Side-chain changes in a nanobody designed against ribosomal protein S17

The target was ribosomal protein S17 from Sordariomycetes: MSSPVAKAARRVTHELHGVVVSAGLMDKTVKVRVGGQKWNKIVNKWFADPKHYLVHDPNSSLRTGDVVSIVPGWPTSQHKRHVVKRIIAPYGTPTAERPPVPTLGQRIADYEAKKAKKDERRAARRQEEENQRLEEKRLENEKKEAKRKAWEEAQQKRKPQTLASDVD

The starting nanobody, numbered sequentially along its chain, was: QWQLVESGGGLVQAGGSLRLSCTASGFTRPPSMMGWYRQTAGNEREWVALIFFDGEAFYADSVKGRFTISRDNAKNTVYLQMNSLKPEDTAVYYCTAEQIDDSKRYHLRWGQGTPVTVSS

Here is the predicted structure of the unmutated complex.
């Protein structure tokens, strides 16, 4: 399993640059247009081939019109989105007047904190399941003990008073 | 062996004009984005203008209306026409270009910078 540092290094090499084309429509998510190009074999020329990405904006730092750099989201992310790395060119509001974009170190720390909480909840669930199993076993043993005592009591009432009489 | 070669900087009086150019070579495909940043002594580099392969251009508020960015995709060259220059525009101007390498990885590449001085 690769470390968060190794995963972070790979993500730096997959950086894309684009323009925020919509912000504020979805919670902490923006749509980013990334300029691209595609070779056309017929005319032997490069043509524009833009792509659109849904990008996680954890602190709601981005505004429509911003030029941003984005990287692939954290592999354990439920939505497998790209995430904002930094604002290259802010539109309108200066970067200093906005909620800051999280640094890589902050993203790693947040990932590890969420993982720890998830592991803690998983451990608590396992403990609760174990407690339930132990209680079920305790109740089953109580039932067995009650049945044993009832059987013994019935046997005492049914034990014939057999004397050395001739069955006869 | 990629290269970004800048030219066009120099000394100009306030109100004057300069045209910067920057040519990208050694890129296996055209840069998807090219642009200009500038830096004054003791400060971080600040964005000036960016232009995408399709010609869509973006400008910092401080230069909007005075500077025009354009690109010649056949030459992989970006231009910055700087009009109505002010002493505040004095800085080292850095060309930037986005390279996509053979492994489809994106790299933001920088030129060595070209000084612009606007005298009052």
């Amino acid at each position: 399993m690769s470390s968060p540092v190794a995963k972070a290094a790979r993500r730096v090499t997959h950086e894309l640059h684009g323009v925020v084309v919509s912000a504020g429509l979805m919670d902490k998510t923006v749509k980013v247009r990334v300029g691209g190009q595609k070779w056309n074999k017929i005319v032997n020329k490069w043509f524009a081939d833009p792509k659109h990405y849904l990008v996680h904006d954890p602190n709601s730092s981005l505004r429509t019109g911003d030029v941003v750099s984005i990287v692939p989201g954290w592999p354990t992310s439920q939505h497998k989105r790209h995430v904002v790395k930094r604002i290259i060119a802010p539109y309108g509001t200066p970067t200093a007047e906005r909620p800051p974009v999280p640094t890589l170190g902050q993203r790693i720390a947040d990932y590890e904190a969420k993982k720890a909480k998830k592991d803690e909840r998983r451990a608590a669930r396992r403990q609760e399941e174990e407690n339930q199993r132990l209680e079920e076993k305790r109740l089953e043993n109580e039932k067995k003990e009650a049945k044993r005592k009832a059987w013994e009591e019935a046997q005492q009432k049914r034990k014939p008073q057999t004397l050395a009489s001739d069955v006869d | 062996q990629w290269q970004l070669v800048e030219s066009g900087g120099g000394l100009v009086q306030a109100g004057g004009s300069l045209r910067l150019s920057c040519t990208a070579s050694g890129f296996t495909r055209p840069p998807s984005m090219m642009g200009w940043y500038r830096q004054t002594a003791g400060n971080e580099r600040e964005w000036v203008a960016l232009i995408f392969f399709d010609g869509e251009a973006f400008y910092a508020d401080s230069v909007k209306g005075r500077f025009t960015i354009s690109r010649d995709n056949a030459k992989n060259t970006v231009y910055l026409q700087m009009n109505s220059l002010k002493p505040e525009d004095t800085a080292v101007y850095y060309c930037t270009a986005e390279q996509i390498d053979d492994s489809k990885r994106y790299h933001l590449r920088w030129g060595q910078g070209t000084p612009v001085t606007v005298s009052s």

Nothing was measured, as every structure was computed and every binding outcome was inferred from those predictions.

The first design carried p.Pro31Met, in CDR1 of the binder, where proline only grazed target Gln37. After this change, the binder showed a predicted gain in affinity over the start. Methionine made equally little contact, but binder Tyr37 and Glu98 formed hydrogen bonds to target His17, and binder Leu50 settled against it, while the salt bridge from binder Asp54 to target Arg33 was lost. The benefit was probably indirect, perhaps arising from a less constrained loop. This variant became the working design.

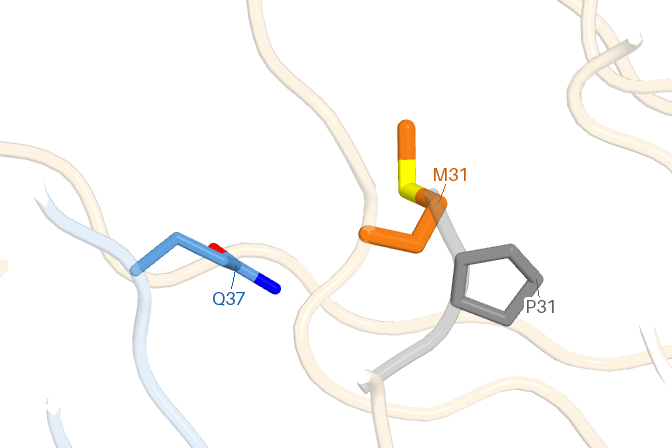
The p.Pro31Met change beside target Gln37, with the old side chain in gray, the new one in orange and the target residue in blue. These views use one predicted model apiece and draw its polar contacts as dashes; the text goes by what most predictions agree on, which may be fewer bonds.

The next design introduced p.Pro30Gln at the neighbouring proline, which lay against target Gln37 and Trp46. Swapped into the working design, the change severely impaired predicted binding. The complex could not be modelled reliably, so no new contacts could be assigned. A flexible, polar glutamine may have supplied neither the backbone restraint of proline nor its compact surface against the tryptophan.

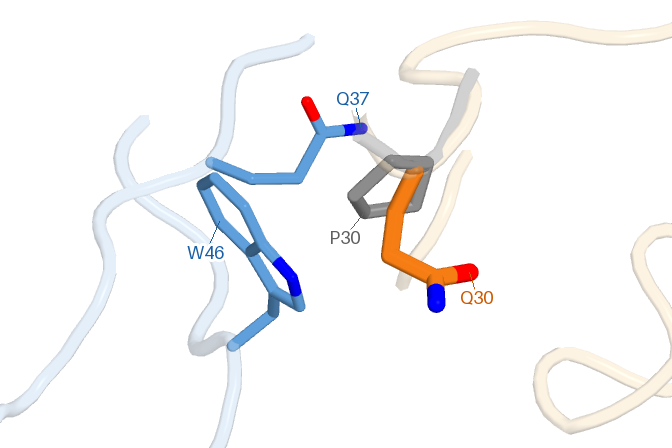
The p.Pro30Gln change, overlaid on the earlier pose, with target Gln37 and Trp46.

In CDR2, p.Phe52His replaced a ring that contacted target His17, Val19 and Gly35. This was a large loss for predicted binding, and the variant had no dependable placement on the target. Although histidine is also aromatic, it is smaller and more polar, and it probably suited the nonpolar surface around target Val19 less well.

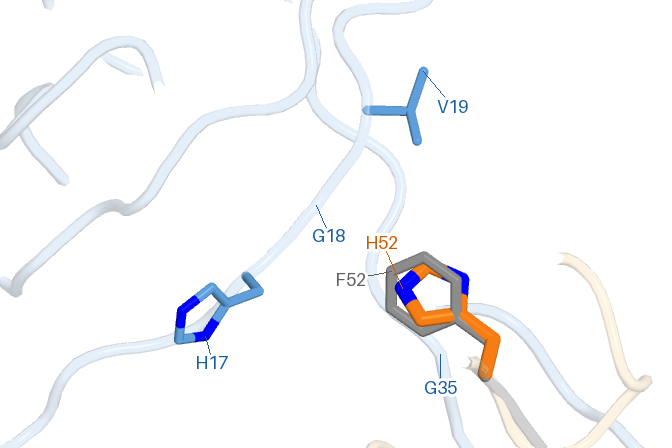
The p.Phe52His change, overlaid on the earlier pose, with target His17, Gly18, Val19 and Gly35.

The p.Glu98Leu change altered a CDR3 residue that rested on target Leu16 and hydrogen-bonded to both the backbone and the side chain of target His17. This variant was predicted to lose much of its affinity. Its contacts remained uncertain, but a leucine side chain cannot form hydrogen bonds, and burying the target's polar groups without a partner would probably have been costly.

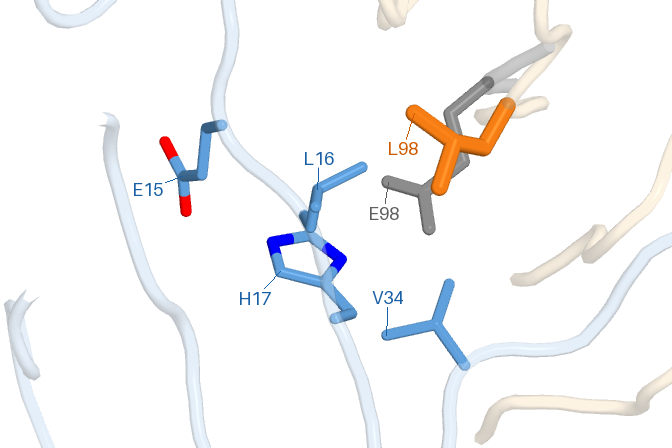
The p.Glu98Leu change with target Glu15, Leu16, His17 and Val34.

Further along CDR3, p.Leu108Ile exchanged a leucine lying against target Glu15 for its isomer. The change appeared to leave the computed affinity far lower, and no reliable binding mode emerged. Isoleucine branches closer to the backbone and may have disturbed the local fit, although the original contact did little to explain so large an effect.

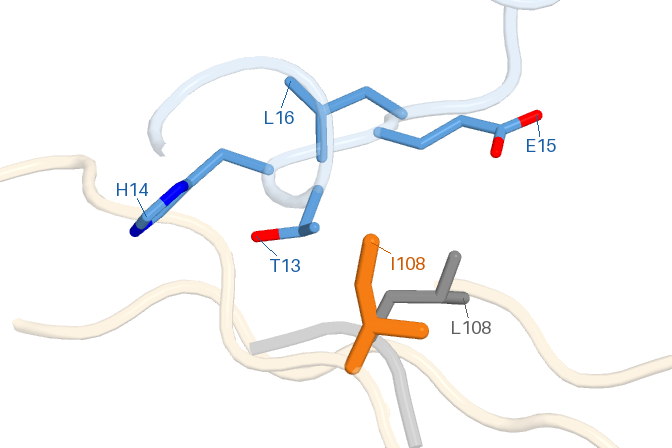
The p.Leu108Ile change, overlaid on the earlier pose, with target Thr13 to Leu16.

Another design made the change p.Phe58Met in CDR2, where the ring covered target Val19 and Val67. Afterwards, the binder showed a large predicted loss in affinity relative to the working design. The methionine could not be located with confidence at the interface. It preserved the hydrophobic character of the position, which suggested that the flat, rigid shape of phenylalanine also mattered.

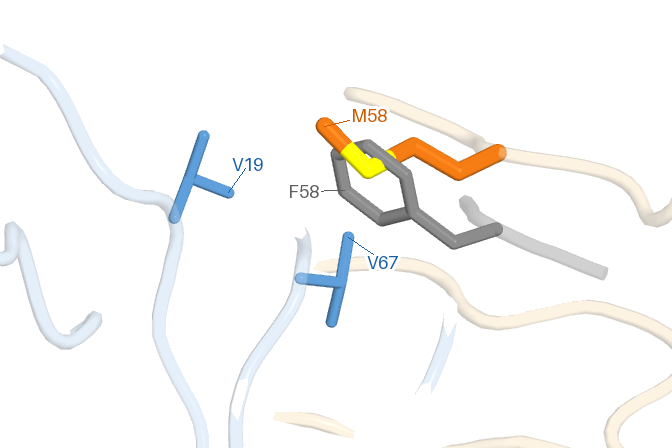
The p.Phe58Met change with target Val19 and Val67.

With p.Pro30Tyr, an aromatic residue took the place of the CDR1 proline that met target Gln37 and Trp46. Introduced into the working design, it greatly weakened modelled binding, and no trustworthy complex was obtained. Since glutamine had fared similarly, the position seemed to depend on the small ring or restricted backbone of proline.

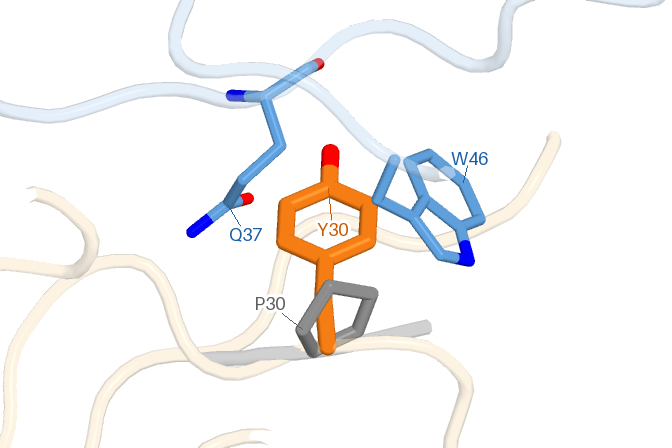
The p.Pro30Tyr change, overlaid on the earlier pose, with target Gln37 and Trp46.

The p.Leu108Tyr change enlarged the CDR3 side chain next to target Glu15. It was a heavy loss for computed binding and left the binder's orientation unresolved. Tyrosine may have been too bulky. Taken with the isoleucine result, this pointed to a site sensitive to the particular shape of leucine.

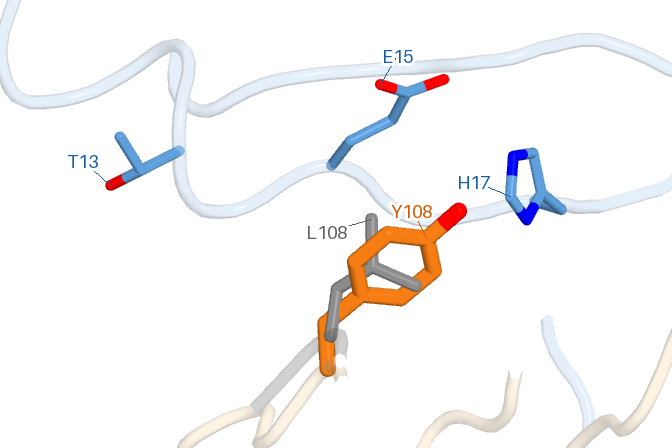
The p.Leu108Tyr change with target Thr13, Glu15 and His17.

In CDR1, p.Met33Asn put a short amide in place of a methionine that leaned on target His17. The variant gained predicted affinity. Asparagine hydrogen-bonded to the backbone of target His17 and Gly35. Elsewhere, binder Ser32 formed a hydrogen bond to target Gln37 and binder Ile100 reached target Lys51, although binder Phe52 lost touch with target His17. The amide probably satisfied backbone groups that methionine could only cover. The change joined p.Pro31Met in the working design.

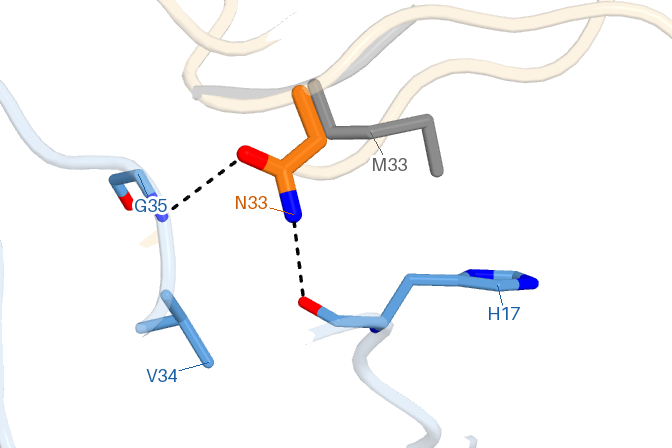
The p.Met33Asn change with target His17, Val34 and Gly35.

The following design carried p.Phe52Val, at a CDR2 ring that by then spanned target Gly18, Val19, Val34 and Gly35. This seemed to leave the expected affinity much lower. No convincing interface was modelled, but valine was presumably too short to cover the same patch. Glycines leave the target backbone accessible, and a broad nonpolar ring may have lain against it better than either valine or histidine could.

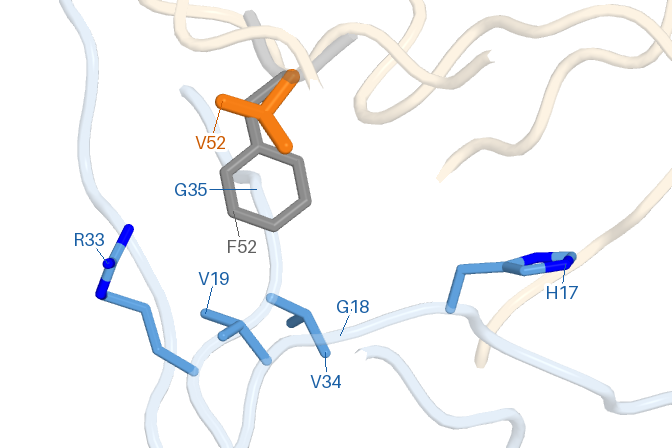
The p.Phe52Val change, overlaid on the earlier pose, with target His17 to Val19 and Arg33 to Gly35.

The p.Glu98Arg change reversed the charge of the CDR3 glutamate, which contacted target Leu16 and His17 and hydrogen-bonded to the latter. Following this change, the binder's predicted affinity fell far below that of the working design, and its contacts could not be established. Arginine is longer and donates hydrogen bonds where glutamate accepts them. As with leucine, the loss of an acceptor for target His17 was a likely cause.

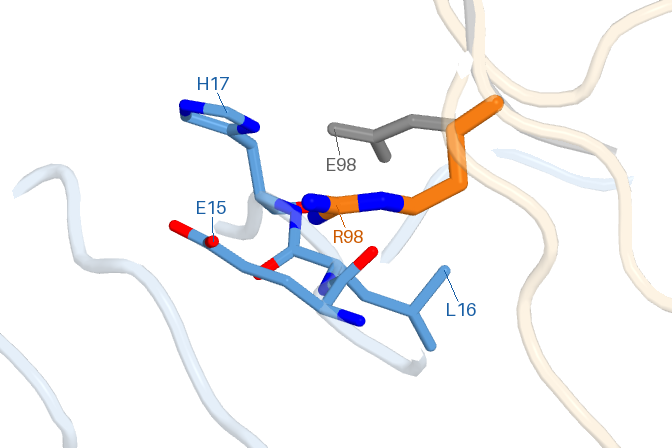
The p.Glu98Arg change, overlaid on the earlier pose, with target Glu15, Leu16 and His17.

In p.Phe58Trp, a larger aromatic group replaced the CDR2 ring over target Val19 and Val67. Placed in the working design, it sharply impaired predicted binding and gave no well-defined complex. The indole may not have fitted the available space. Together with the methionine variant, it implied that neither aromaticity nor hydrophobicity sufficed without the dimensions of phenylalanine.

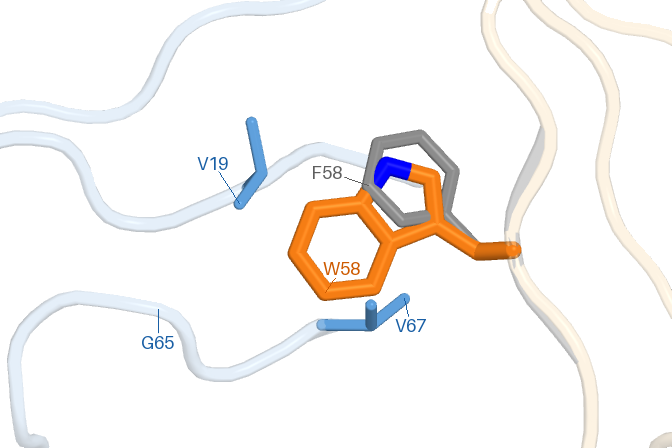
The p.Phe58Trp change, overlaid on the earlier pose, with target Val19, Gly65 and Val67.

Also in CDR2, p.Leu50Met altered a leucine that touched target His17. The change was a loss for predicted binding. Methionine kept that contact, and binder Ser32 gained a hydrogen bond to the backbone of target Gly35, but binder Ile100 and Leu108 parted from target Lys51 and Glu15, respectively. The longer side chain may have shifted the binder at the expense of CDR3 packing.

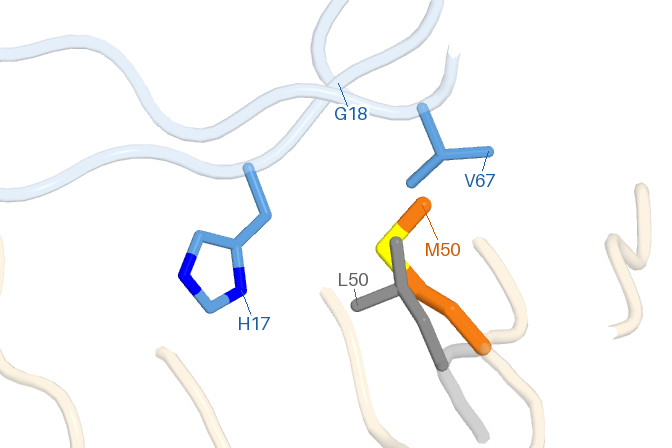
The p.Leu50Met change with target His17, Gly18 and Val67.

The p.Phe53Leu change removed a CDR2 ring that sat among target Gln37, Trp46, Phe47 and Ala48. The resulting binder lost a great deal of computed affinity, and its position on the target was uncertain. Leucine probably lacked the reach and aromatic surface needed to engage this group of strand residues.

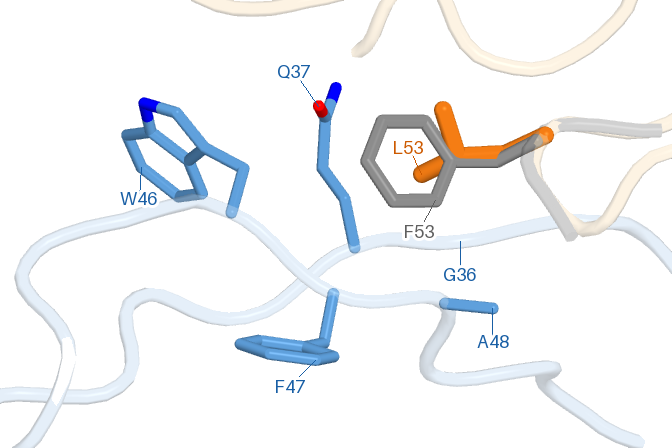
The p.Phe53Leu change with target Gly36, Gln37, Trp46, Phe47 and Ala48.

With p.Asn33Arg, a long, charged residue replaced the CDR1 asparagine that bonded to the backbone of target His17 and Gly35. The prediction indicated that this left affinity far lower, with no credible bound arrangement. Arginine can also donate hydrogen bonds, but it was probably too large to do so here. Its result and that of methionine both suggested a preference for a short polar group.

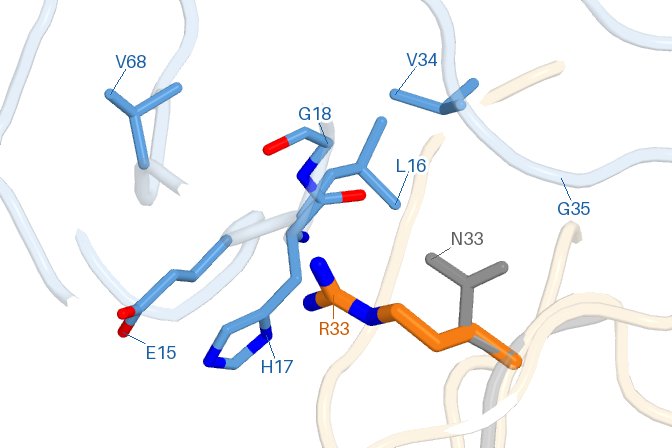
The p.Asn33Arg change, overlaid on the earlier pose, with target residues including His17, Gly18, Val34 and Gly35.

In CDR3, p.Tyr106Gly removed a side chain that lay against target Leu16 and Tyr53 and hydrogen-bonded to the latter. After the change, the binder showed a predicted gain in affinity over the working design. Glycine only brushed target Thr13 to Leu16. However, binder Trp2 now met target Arg11 and Val12, and binder Lys104 hydrogen-bonded to the backbone of target His52, while a bond from binder Tyr37 to target Arg86 disappeared. Less bulk or greater flexibility may have let the surrounding residues settle more favourably. The change was kept in the working design.

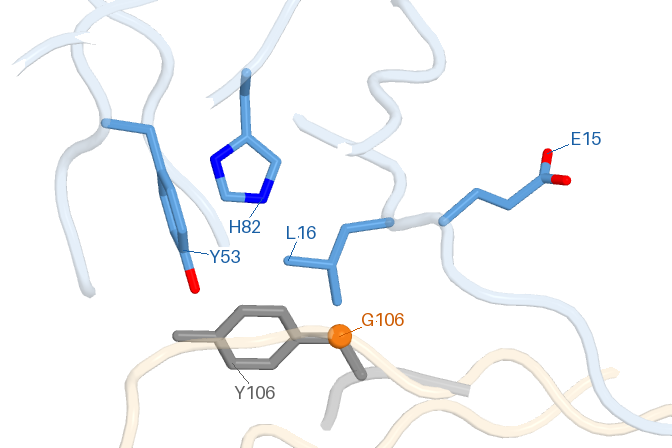
The p.Tyr106Gly change with target Glu15, Leu16, Tyr53 and His82.

The p.Leu50Ile change moved the branch point of the CDR2 side chain adjoining target His17. Swapped into the working design, it impaired modelled binding. Isoleucine still touched the histidine, and binder Ser32 gained a hydrogen bond to the backbone of target Gly35, but binder Trp2 lost contact with target Arg11. As with methionine, a different shape here seemed to cost packing elsewhere.

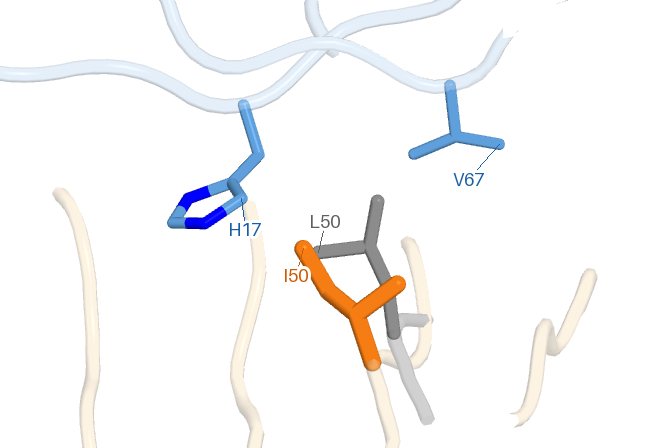
The p.Leu50Ile change with target His17 and Val67.

The best design overall combined p.Pro31Met, p.Met33Asn and p.Tyr106Gly. It was predicted to bind far better than the start, and its interface was modelled with confidence.

Its sequence was: QWQLVESGGGLVQAGGSLRLSCTASGFTRPMSNMGWYRQTAGNEREWVALIFFDGEAFYADSVKGRFTISRDNAKNTVYLQMNSLKPEDTAVYYCTAEQIDDSKRGHLRWGQGTPVTVSS

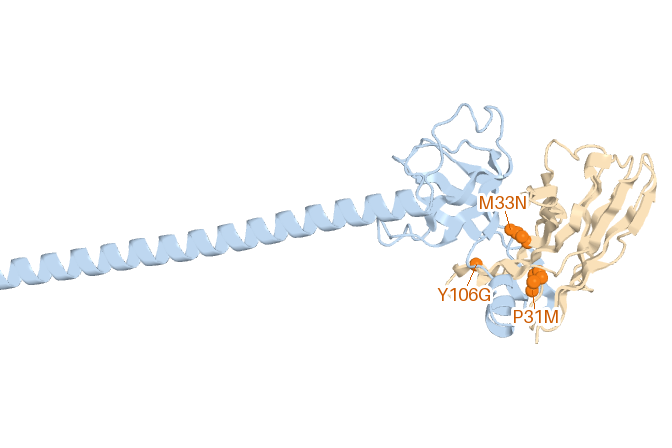
The whole final complex, with the target in pale blue, the binder in pale orange and the side chains that differ from the start as orange spheres.

Taken together, the predictions favoured a binder that met target His17 and the nearby backbone with well-placed polar groups. Binder Glu98 supplied an acceptor and Asn33 a short amide, supported by framework Tyr37. Around this centre they favoured closely fitted nonpolar residues: binder Phe52 over target Val19, Val34 and Gly35, Phe58 over target Val19 and Val67, and Phe53 and Pro30 against target Gln37 and Trp46. Leucine was preferred at binder positions 50 and 108, beside target His17 and Glu15. A salt bridge from binder Glu56 to target Arg33 and contacts from framework Trp2, Trp47 and Trp110 extended the modelled interface, although these residues were not varied.

The predictions disfavoured leucine or arginine at binder position 98, long side chains at 33, replacement of Pro30, and even conservative reshaping of the interface phenylalanines and leucines. They preferred methionine to proline at binder position 31 and glycine to tyrosine at 106, where the new residues made little contact and probably helped by allowing other parts of the binder to fit the target.